The target is an ASCH domain-containing protein from Geodermatophilus, possibly just one domain of it. The site lies mostly near the end of the chain, where a strand runs into a tail rich in aspartate and glutamate.

The target sequence is: MHRRYGLRTVALSGVDATGRRQTDHVLEGRKTAVVRPLLNPDGSTDPVERPGELLLAVDHAGRSVAVLRVETAGIAALDGLEEALRRADDPDADGHTAWAQTRRQEWSAAGHPVDGTAPVVWVRFQVIGRDDPETDGEP

The starting binder is a nanobody (VHH): QVQLVESGGGLVQAGGSLRLSCAASGFTPMHFKRAWYRQAPGKEREWVAAIGSIPSITKYADSVKGRFTISRDNAKNTVYLQMNSLKPEDTAVYYCYVRNNDRYWGQGTQVTVSA

Backbone model:
Amino acid sequence: MHRRYGLRTVALSGVDATGRRQTDHVLEGRKTAVVRPLLNPDGSTDPVERPGELLLAVDHAGRSVAVLRVETAGIAALDGLEEALRRADDPDADGHTAWAQTRRQEWSAAGHPVDGTAPVVWVRFQVIGRDDPETDGEP
Amino acid sequence: QVQLVESGGGLVQAGGSLRLSCAASGFTPMHFKRAWYRQAPGKEREWVAAIGSIPSITKYADSVKGRFTISRDNAKNTVYLQMNSLKPEDTAVYYCYVRNNDRYWGQGTQVTVSA
């Protein structure tokens, strides 16, 4: 579990350019959920996000871009994730199969390979802060 | 829409203190990262400090670390810059800044530090 400024971080920048797009979707209000594998590669788990918990969204370069407040969270099998949650995670995905394949590829590249039966943590959130990196004088 | 108004500038002796304020209007309930920049005569505008949407998220330019403290009151939508141990080199017009889709600057407040 990664923390910065006392907040659990949420990476919005997978292994390709899609991460920058996820950041735009979050800031535009189109992406209102994130999904992560329940199990870490070493078999451990991090606690499920709790209602009212603040999360720090980070982009591909590790820059802070938003502060999120958790509304609800839970666990489901990747293949059994509700359509509404899938759409909240990625409004542009073309169906569940394409969505799940994209998530698995991103997780695998980040060292978290899973199959479709794997348990995932889903988190619904609202954006409560926008932290544009340009504002802090970094490139 | 968004408006930023700085206040608190003035003339002070070296070693003294000033507190700048930047009141913002035109935001709806979301909070934004805010910054202070400064521009001395004949120099380029330089970044001074920033504060995230959460008050604990702060960064400072090396030239002001340990002397300046940025803070915010989200209920008043106001950001502060406490400037202590002021030096003549701190003399500048200070601007507050926010980006939400467009970039917004205040009109600036003059800080003059006499030797």

Residues are numbered sequentially along each chain, not by an antibody scheme. All structures and binding outcomes here are computed, and none is measured.

At the start, the binder's CDR1 loop pairs backbone to backbone with target Arg130, while CDR2 rests against target Tyr5, Val67 and Gly129. The binder's Lys33, Lys59, Arg99 and Arg103 form salt bridges with the tail. Each trial makes replacements in the best binder so far, called the reference, and is compared with it.

Trial 1 puts glutamate in place of Arg34 and arginine in place of both Tyr97 and Asn100. By the model, this variant is far less likely to bind. Tyr97 hydrogen-bonds to target Glu134 and lies against target Thr135, whereas Arg34 only grazes that threonine. The variant cannot be placed reliably, so its contacts are unknown, but adding arginines near an acidic site is evidently no guarantee of improvement.

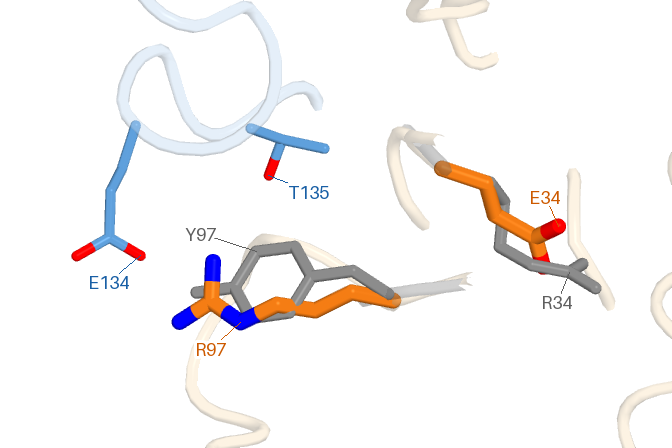
Binder Arg97 and Glu34, overlaid on the reference pose, appear with target Glu134 and Thr135 (old side chains gray, new ones orange, target residues blue). Each close-up shows one of several predicted models, with close polar atoms joined by dashes; only those that persist from model to model count as bonds in the text.

Trial 2 has tyrosine in place of Lys33, valine in place of Ile54 and histidine in place of Tyr97. Binding becomes much less likely in the model. No dependable complex emerges. Tyrosine cannot keep the salt bridge from Lys33 to target Asp136, and valine offers target Val67 less surface, though either loss is only a possible cause.

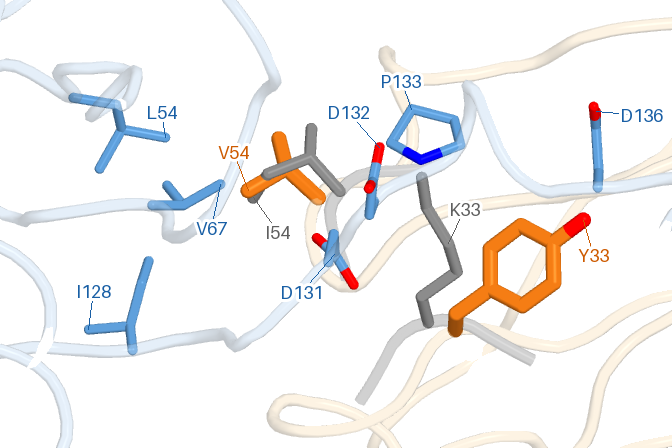
Tyrosine in place of Lys33 and valine in place of Ile54 are shown with target Val67, Ile128, Asp131 and Asp136.

Trial 3 brings glutamine in place of His31, methionine in place of Arg34 and lysine in place of Arg103. The model finds this design more likely to bind, and it becomes the reference. Gln31 keeps the backbone pairing with target Arg130 and extends it to target Ile128. Position 34 remains marginal, and Lys103 gives up the salt bridge to target Glu134. Better strand pairing may outweigh that loss, but no replacement can be credited alone.

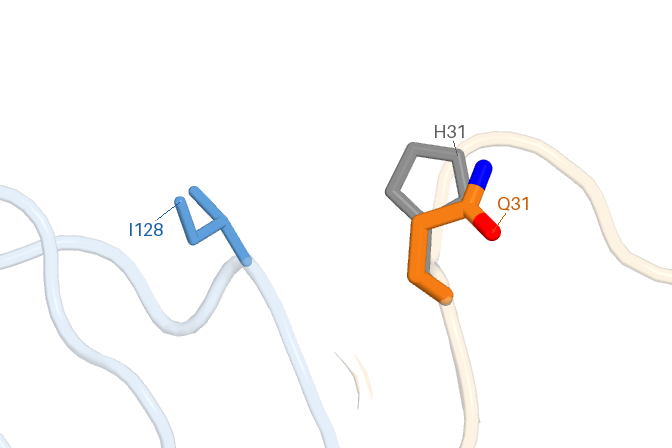
Glutamine in place of His31 is shown with target Ile128.

Trial 4 puts arginine in place of Lys33, alanine in place of Ser53 and leucine in place of Pro55. The result is more likely to bind, by the model, and all three are carried forward. Arg33 bridges to target Asp131 as well as Asp136, as its broad guanidinium group allows. Ala53 loses the serine's side-chain hydrogen bond to target Asp131 but retains the backbone one. Leu55 settles against target Tyr5 and Leu7, where proline has no lasting contact. Both the added charge pairing and the nonpolar packing plausibly help.

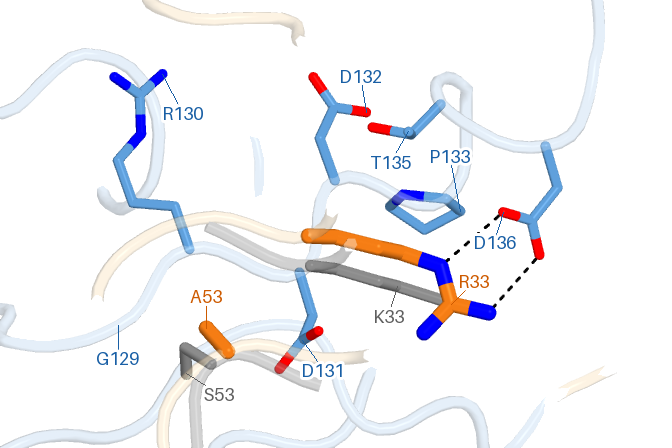
Arginine in place of Lys33 and alanine in place of Ser53 appear with target Gly129, Arg130, Asp131 and Asp136.

Trial 5 has valine in place of Pro29, asparagine in place of Phe32 and arginine in place of Asn100. Binding is predicted to be more likely, making this the new reference. The local contacts do not explain why: Val29 makes no steady contact, while Asn32 and Arg100 only brush target Arg130. Elsewhere, binder Tyr37 gains a hydrogen bond to the backbone of target Asp136. In this complex, binder Tyr97, Arg99 and Lys103 all engage target Glu138.

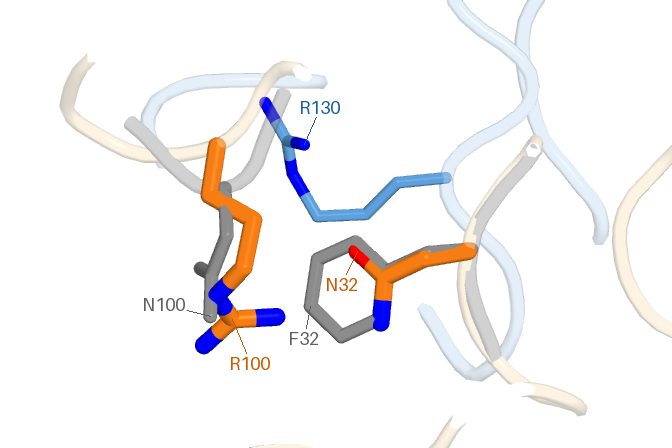
Asparagine in place of Phe32 and arginine in place of Asn100 are drawn with target Arg130.

Trial 6 uses glutamine in place of Ile54, histidine in place of Arg99 and arginine in place of Lys103. The model rates it far less likely to bind, so the reference stands. His99 hydrogen-bonds to target Asp132 and Glu134 but, being mostly neutral, lacks the arginine's salt bridges to target Asp132 and Glu138. Arg103 pairs with target Glu134 instead of Glu138, which also loses its hydrogen bonds from binder Tyr37 and Tyr97. Gln54 adds a hydrogen bond to the backbone of target Ile128, apparently too little to offset a looser hold on the tail.

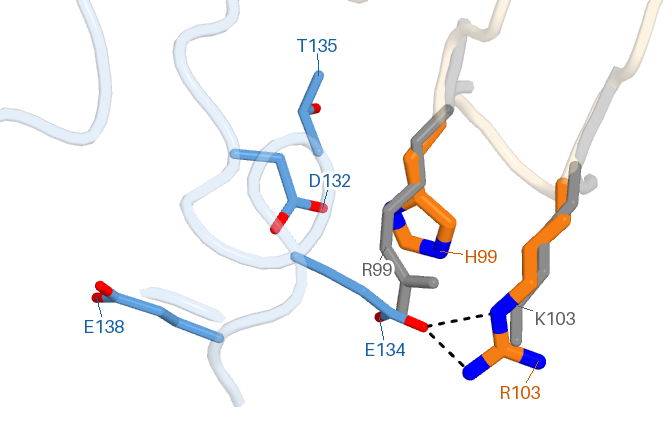
Histidine in place of Arg99 and arginine in place of Lys103 appear with target Asp132, Glu134 and Glu138.

Trial 7 puts glutamine in place of Asn32, asparagine in place of Arg33 and threonine in place of Tyr97. This variant is much less likely to bind in the model and is dropped. Its position on the target is uncertain. Short, neutral asparagine cannot form salt bridges with target Asp131 and Asp136, and threonine probably cannot span target Thr135 and Glu138 as tyrosine does.

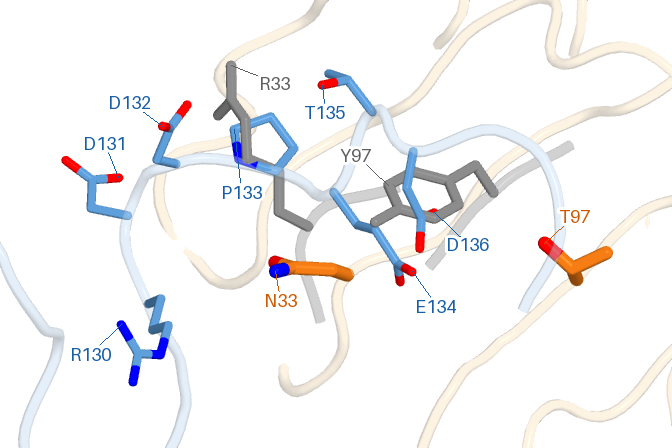
Asparagine in place of Arg33 and threonine in place of Tyr97 are shown with target Asp131, Thr135 and Asp136.

Trial 8 brings tyrosine in place of Arg33, glutamine in place of Ala53 and histidine in place of Arg99. The predicted likelihood of binding falls sharply, and nothing is kept. Without a trustworthy structure, the cause must be inferred: two arginines that pair with the tail are gone, and glutamine may crowd target Gly129, where alanine fits.

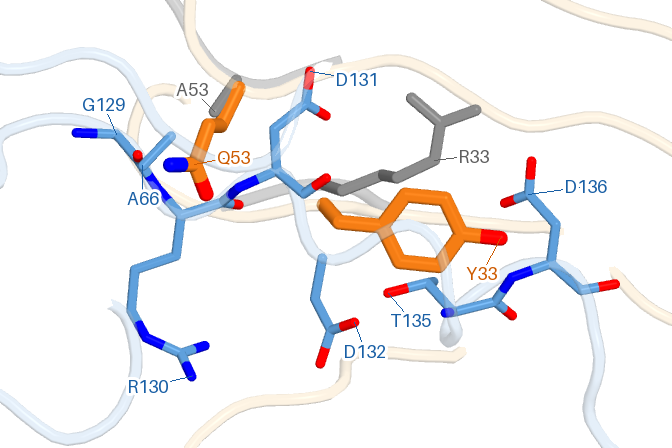
Binder Tyr33 and Gln53, overlaid on the reference pose, appear with target Gly129, Asp131 and Asp136.

Trial 9 has proline in place of Gln31, leucine in place of Ile54 and phenylalanine in place of Ile57. By the model it is far less likely to bind, and it is set aside. No clear binding arrangement is found. Proline lacks an amide hydrogen and restricts the backbone, so it could disrupt pairing with target Arg130. The other replacements stay hydrophobic but alter the shapes offered to target Val67 and Tyr5.

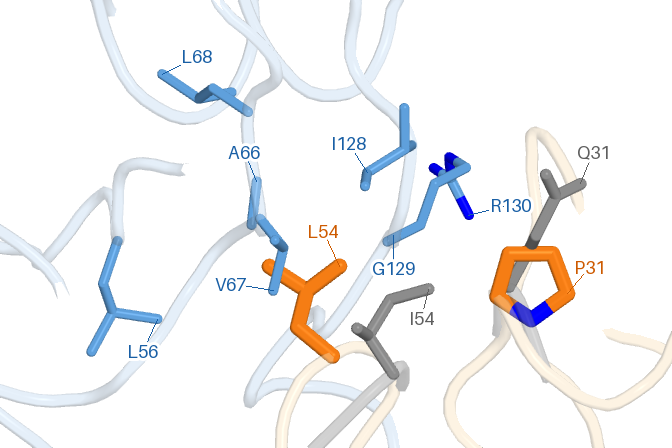
Binder Leu54 and Pro31, overlaid on the reference pose, are drawn with target Val67, Ile128, Gly129 and Arg130.

Trial 10 puts glutamate in place of Gly52, serine in place of Tyr97 and threonine in place of Arg99. Binding is much less likely, according to the model, and the reference stays. Glu52 brings a negative charge close to target Asp131, and binder Arg33 loses its salt bridge to that aspartate. Ser97 has no steady partner, while Thr99 trades salt bridges for a hydrogen bond and packing with target Thr135. Repulsion and shorter reach probably both contribute.

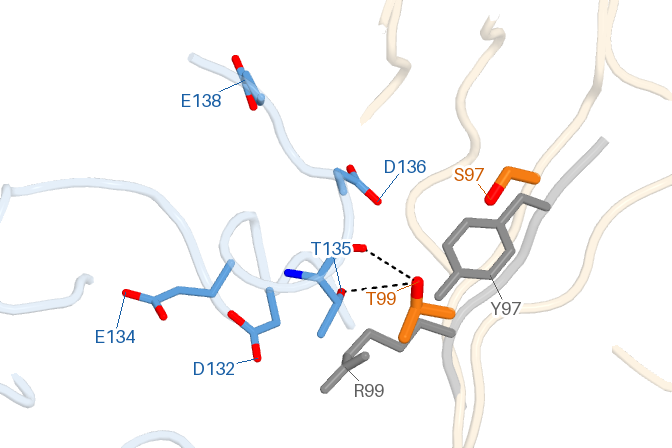
Threonine in place of Arg99 and serine in place of Tyr97 appear with target Asp132, Thr135 and Glu138.

Trial 11 uses leucine in place of Arg33, arginine in place of Ala50 and asparagine in place of Tyr97. The model judges it far less likely to bind, and it is discarded. The complex is too uncertain to read. Since Ala50 sits near target Asp136, arginine there might seem able to stand in for Arg33, but in this combination it brings no rescue.

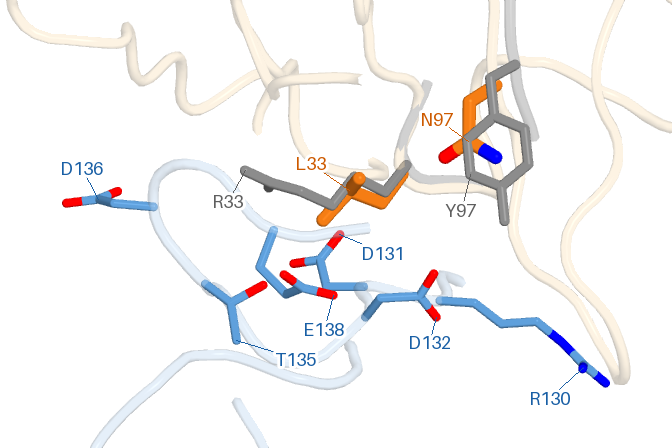
Leucine in place of Arg33 and asparagine in place of Tyr97 are shown with target Asp131, Asp136 and Glu138.

Trial 12 brings proline in place of Asn32, glutamate in place of Arg33 and arginine in place of Gly52. It is predicted to be much less likely to bind and is not kept. No reliable placement results. In the reference geometry, Glu33 would face the like charges of target Asp131 and Asp136, and proline could distort the backbone that pairs with target Arg130.

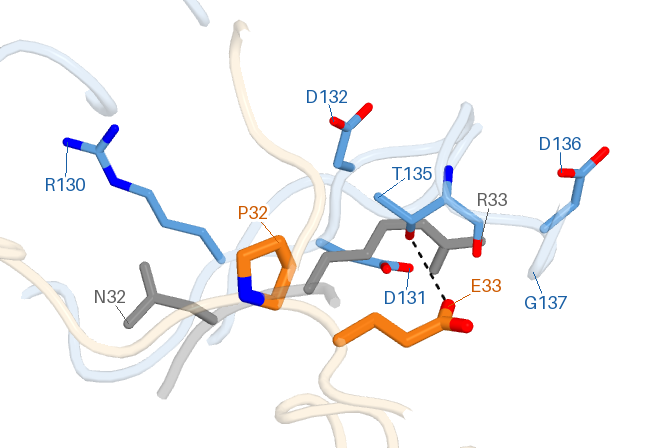
Glutamate in place of Arg33 and proline in place of Asn32 appear with target Arg130, Asp131 and Asp136.

Trial 13 has tyrosine in place of Arg33, asparagine in place of Arg99 and isoleucine in place of Arg100. The modelled chance of binding drops steeply, leaving the reference unchanged. The new contacts cannot be determined. Arg100 scarcely meets the target, so the likelier cost is the loss of salt bridges from binder positions 33 and 99.

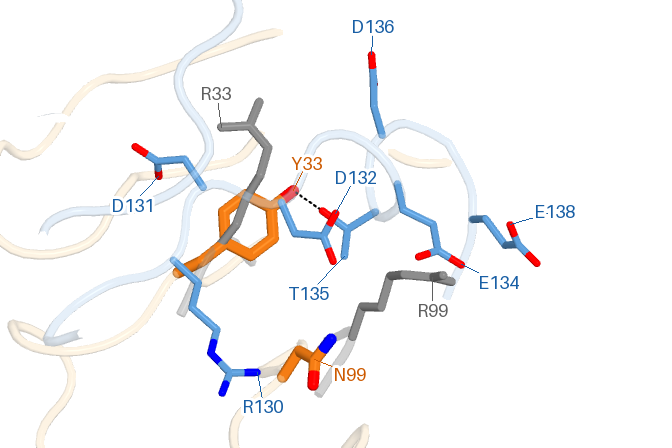
Tyrosine in place of Arg33 and asparagine in place of Arg99 are drawn with target Asp131, Asp132, Asp136 and Glu138.

Trial 14 puts leucine in place of Arg99, methionine in place of Arg100 and arginine in place of Lys103. The variant is far less likely to bind, by the model, and is dropped. Leu99 lies against target Asp132, Glu134 and Thr135 but offers the carboxylates no countercharge. Arg103 has no lasting contact, and target Glu138 loses its hydrogen bonds from binder Tyr37 and Tyr97. Packing seems a poor substitute for charge pairing here.

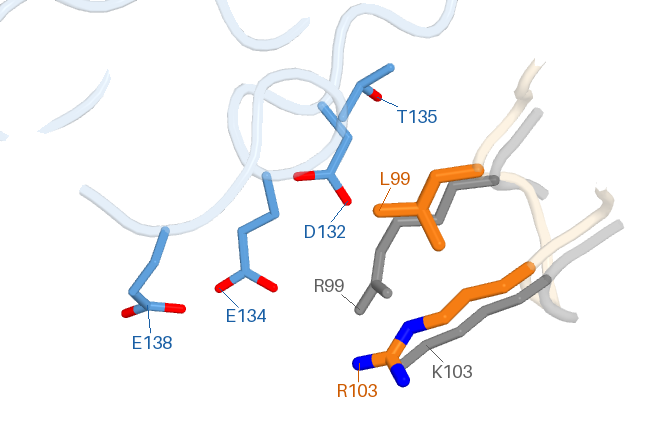
Leucine in place of Arg99 and arginine in place of Lys103 appear with target Asp132, Glu134, Thr135 and Glu138.

Trial 15 uses asparagine in place of both Ala53 and Tyr97, and phenylalanine in place of Ile54. The model makes binding much less likely, and the reference holds. No credible complex is obtained. Larger side chains may fit poorly against target Val67, Ile128 and Gly129, and asparagine is unlikely to reproduce the tyrosine's contacts with the tail.

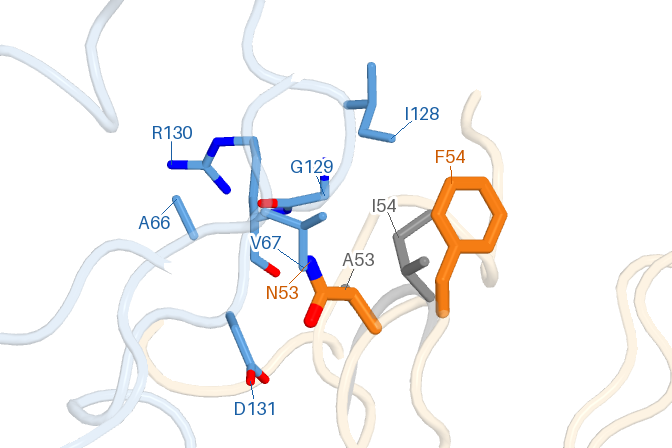
Binder Phe54 and Asn53, overlaid on the reference pose, are shown with target Val67, Ile128, Gly129 and Asp131.

The best design overall comes from trial 5 and carries the replacements of trials 3, 4 and 5. Its interface is predicted with confidence, and by the model it is far more likely to bind than the starting nanobody.

Its sequence is: QVQLVESGGGLVQAGGSLRLSCAASGFTVMQNRMAWYRQAPGKEREWVAAIGAILSITKYADSVKGRFTISRDNAKNTVYLQMNSLKPEDTAVYYCYVRRNDKYWGQGTQVTVSA

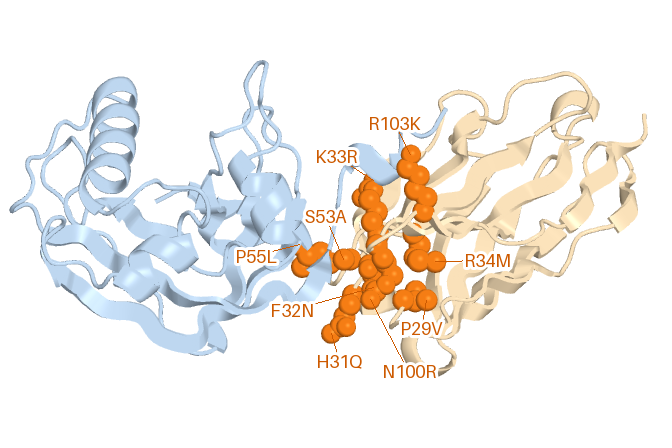
The whole final complex has the target in pale blue and the binder in pale orange, with side chains that differ from the start as orange spheres.

The predictions favor a binder that pairs with the target's strand and meets its acidic tail with well-placed positive charges, though replacements made in groups leave each position's role an inference. For the tail, this means arginine at binder position 33 for target Asp131 and Asp136, and arginine at 99 for target Asp132 and Glu138, supported by lysines at 59 and 103. Binder Tyr37 and Tyr97 add hydrogen bonds and packing, and binder Trp47 and Trp105 add further packing.

Along the strand, the favored binder keeps the backbone at 31 and 33 free to pair with target Arg130 and has small residues at 52 and 53. Aliphatic side chains at binder positions 54, 55 and 57 cover target Val67, Ile128, Tyr5 and Leu7. The predictions argue against neutral or acidic residues at binder position 33, loss of the charge at 99 or the tyrosine at 97, an acid at 52, proline at 31 or 32, and extra bulk at 53 or 54.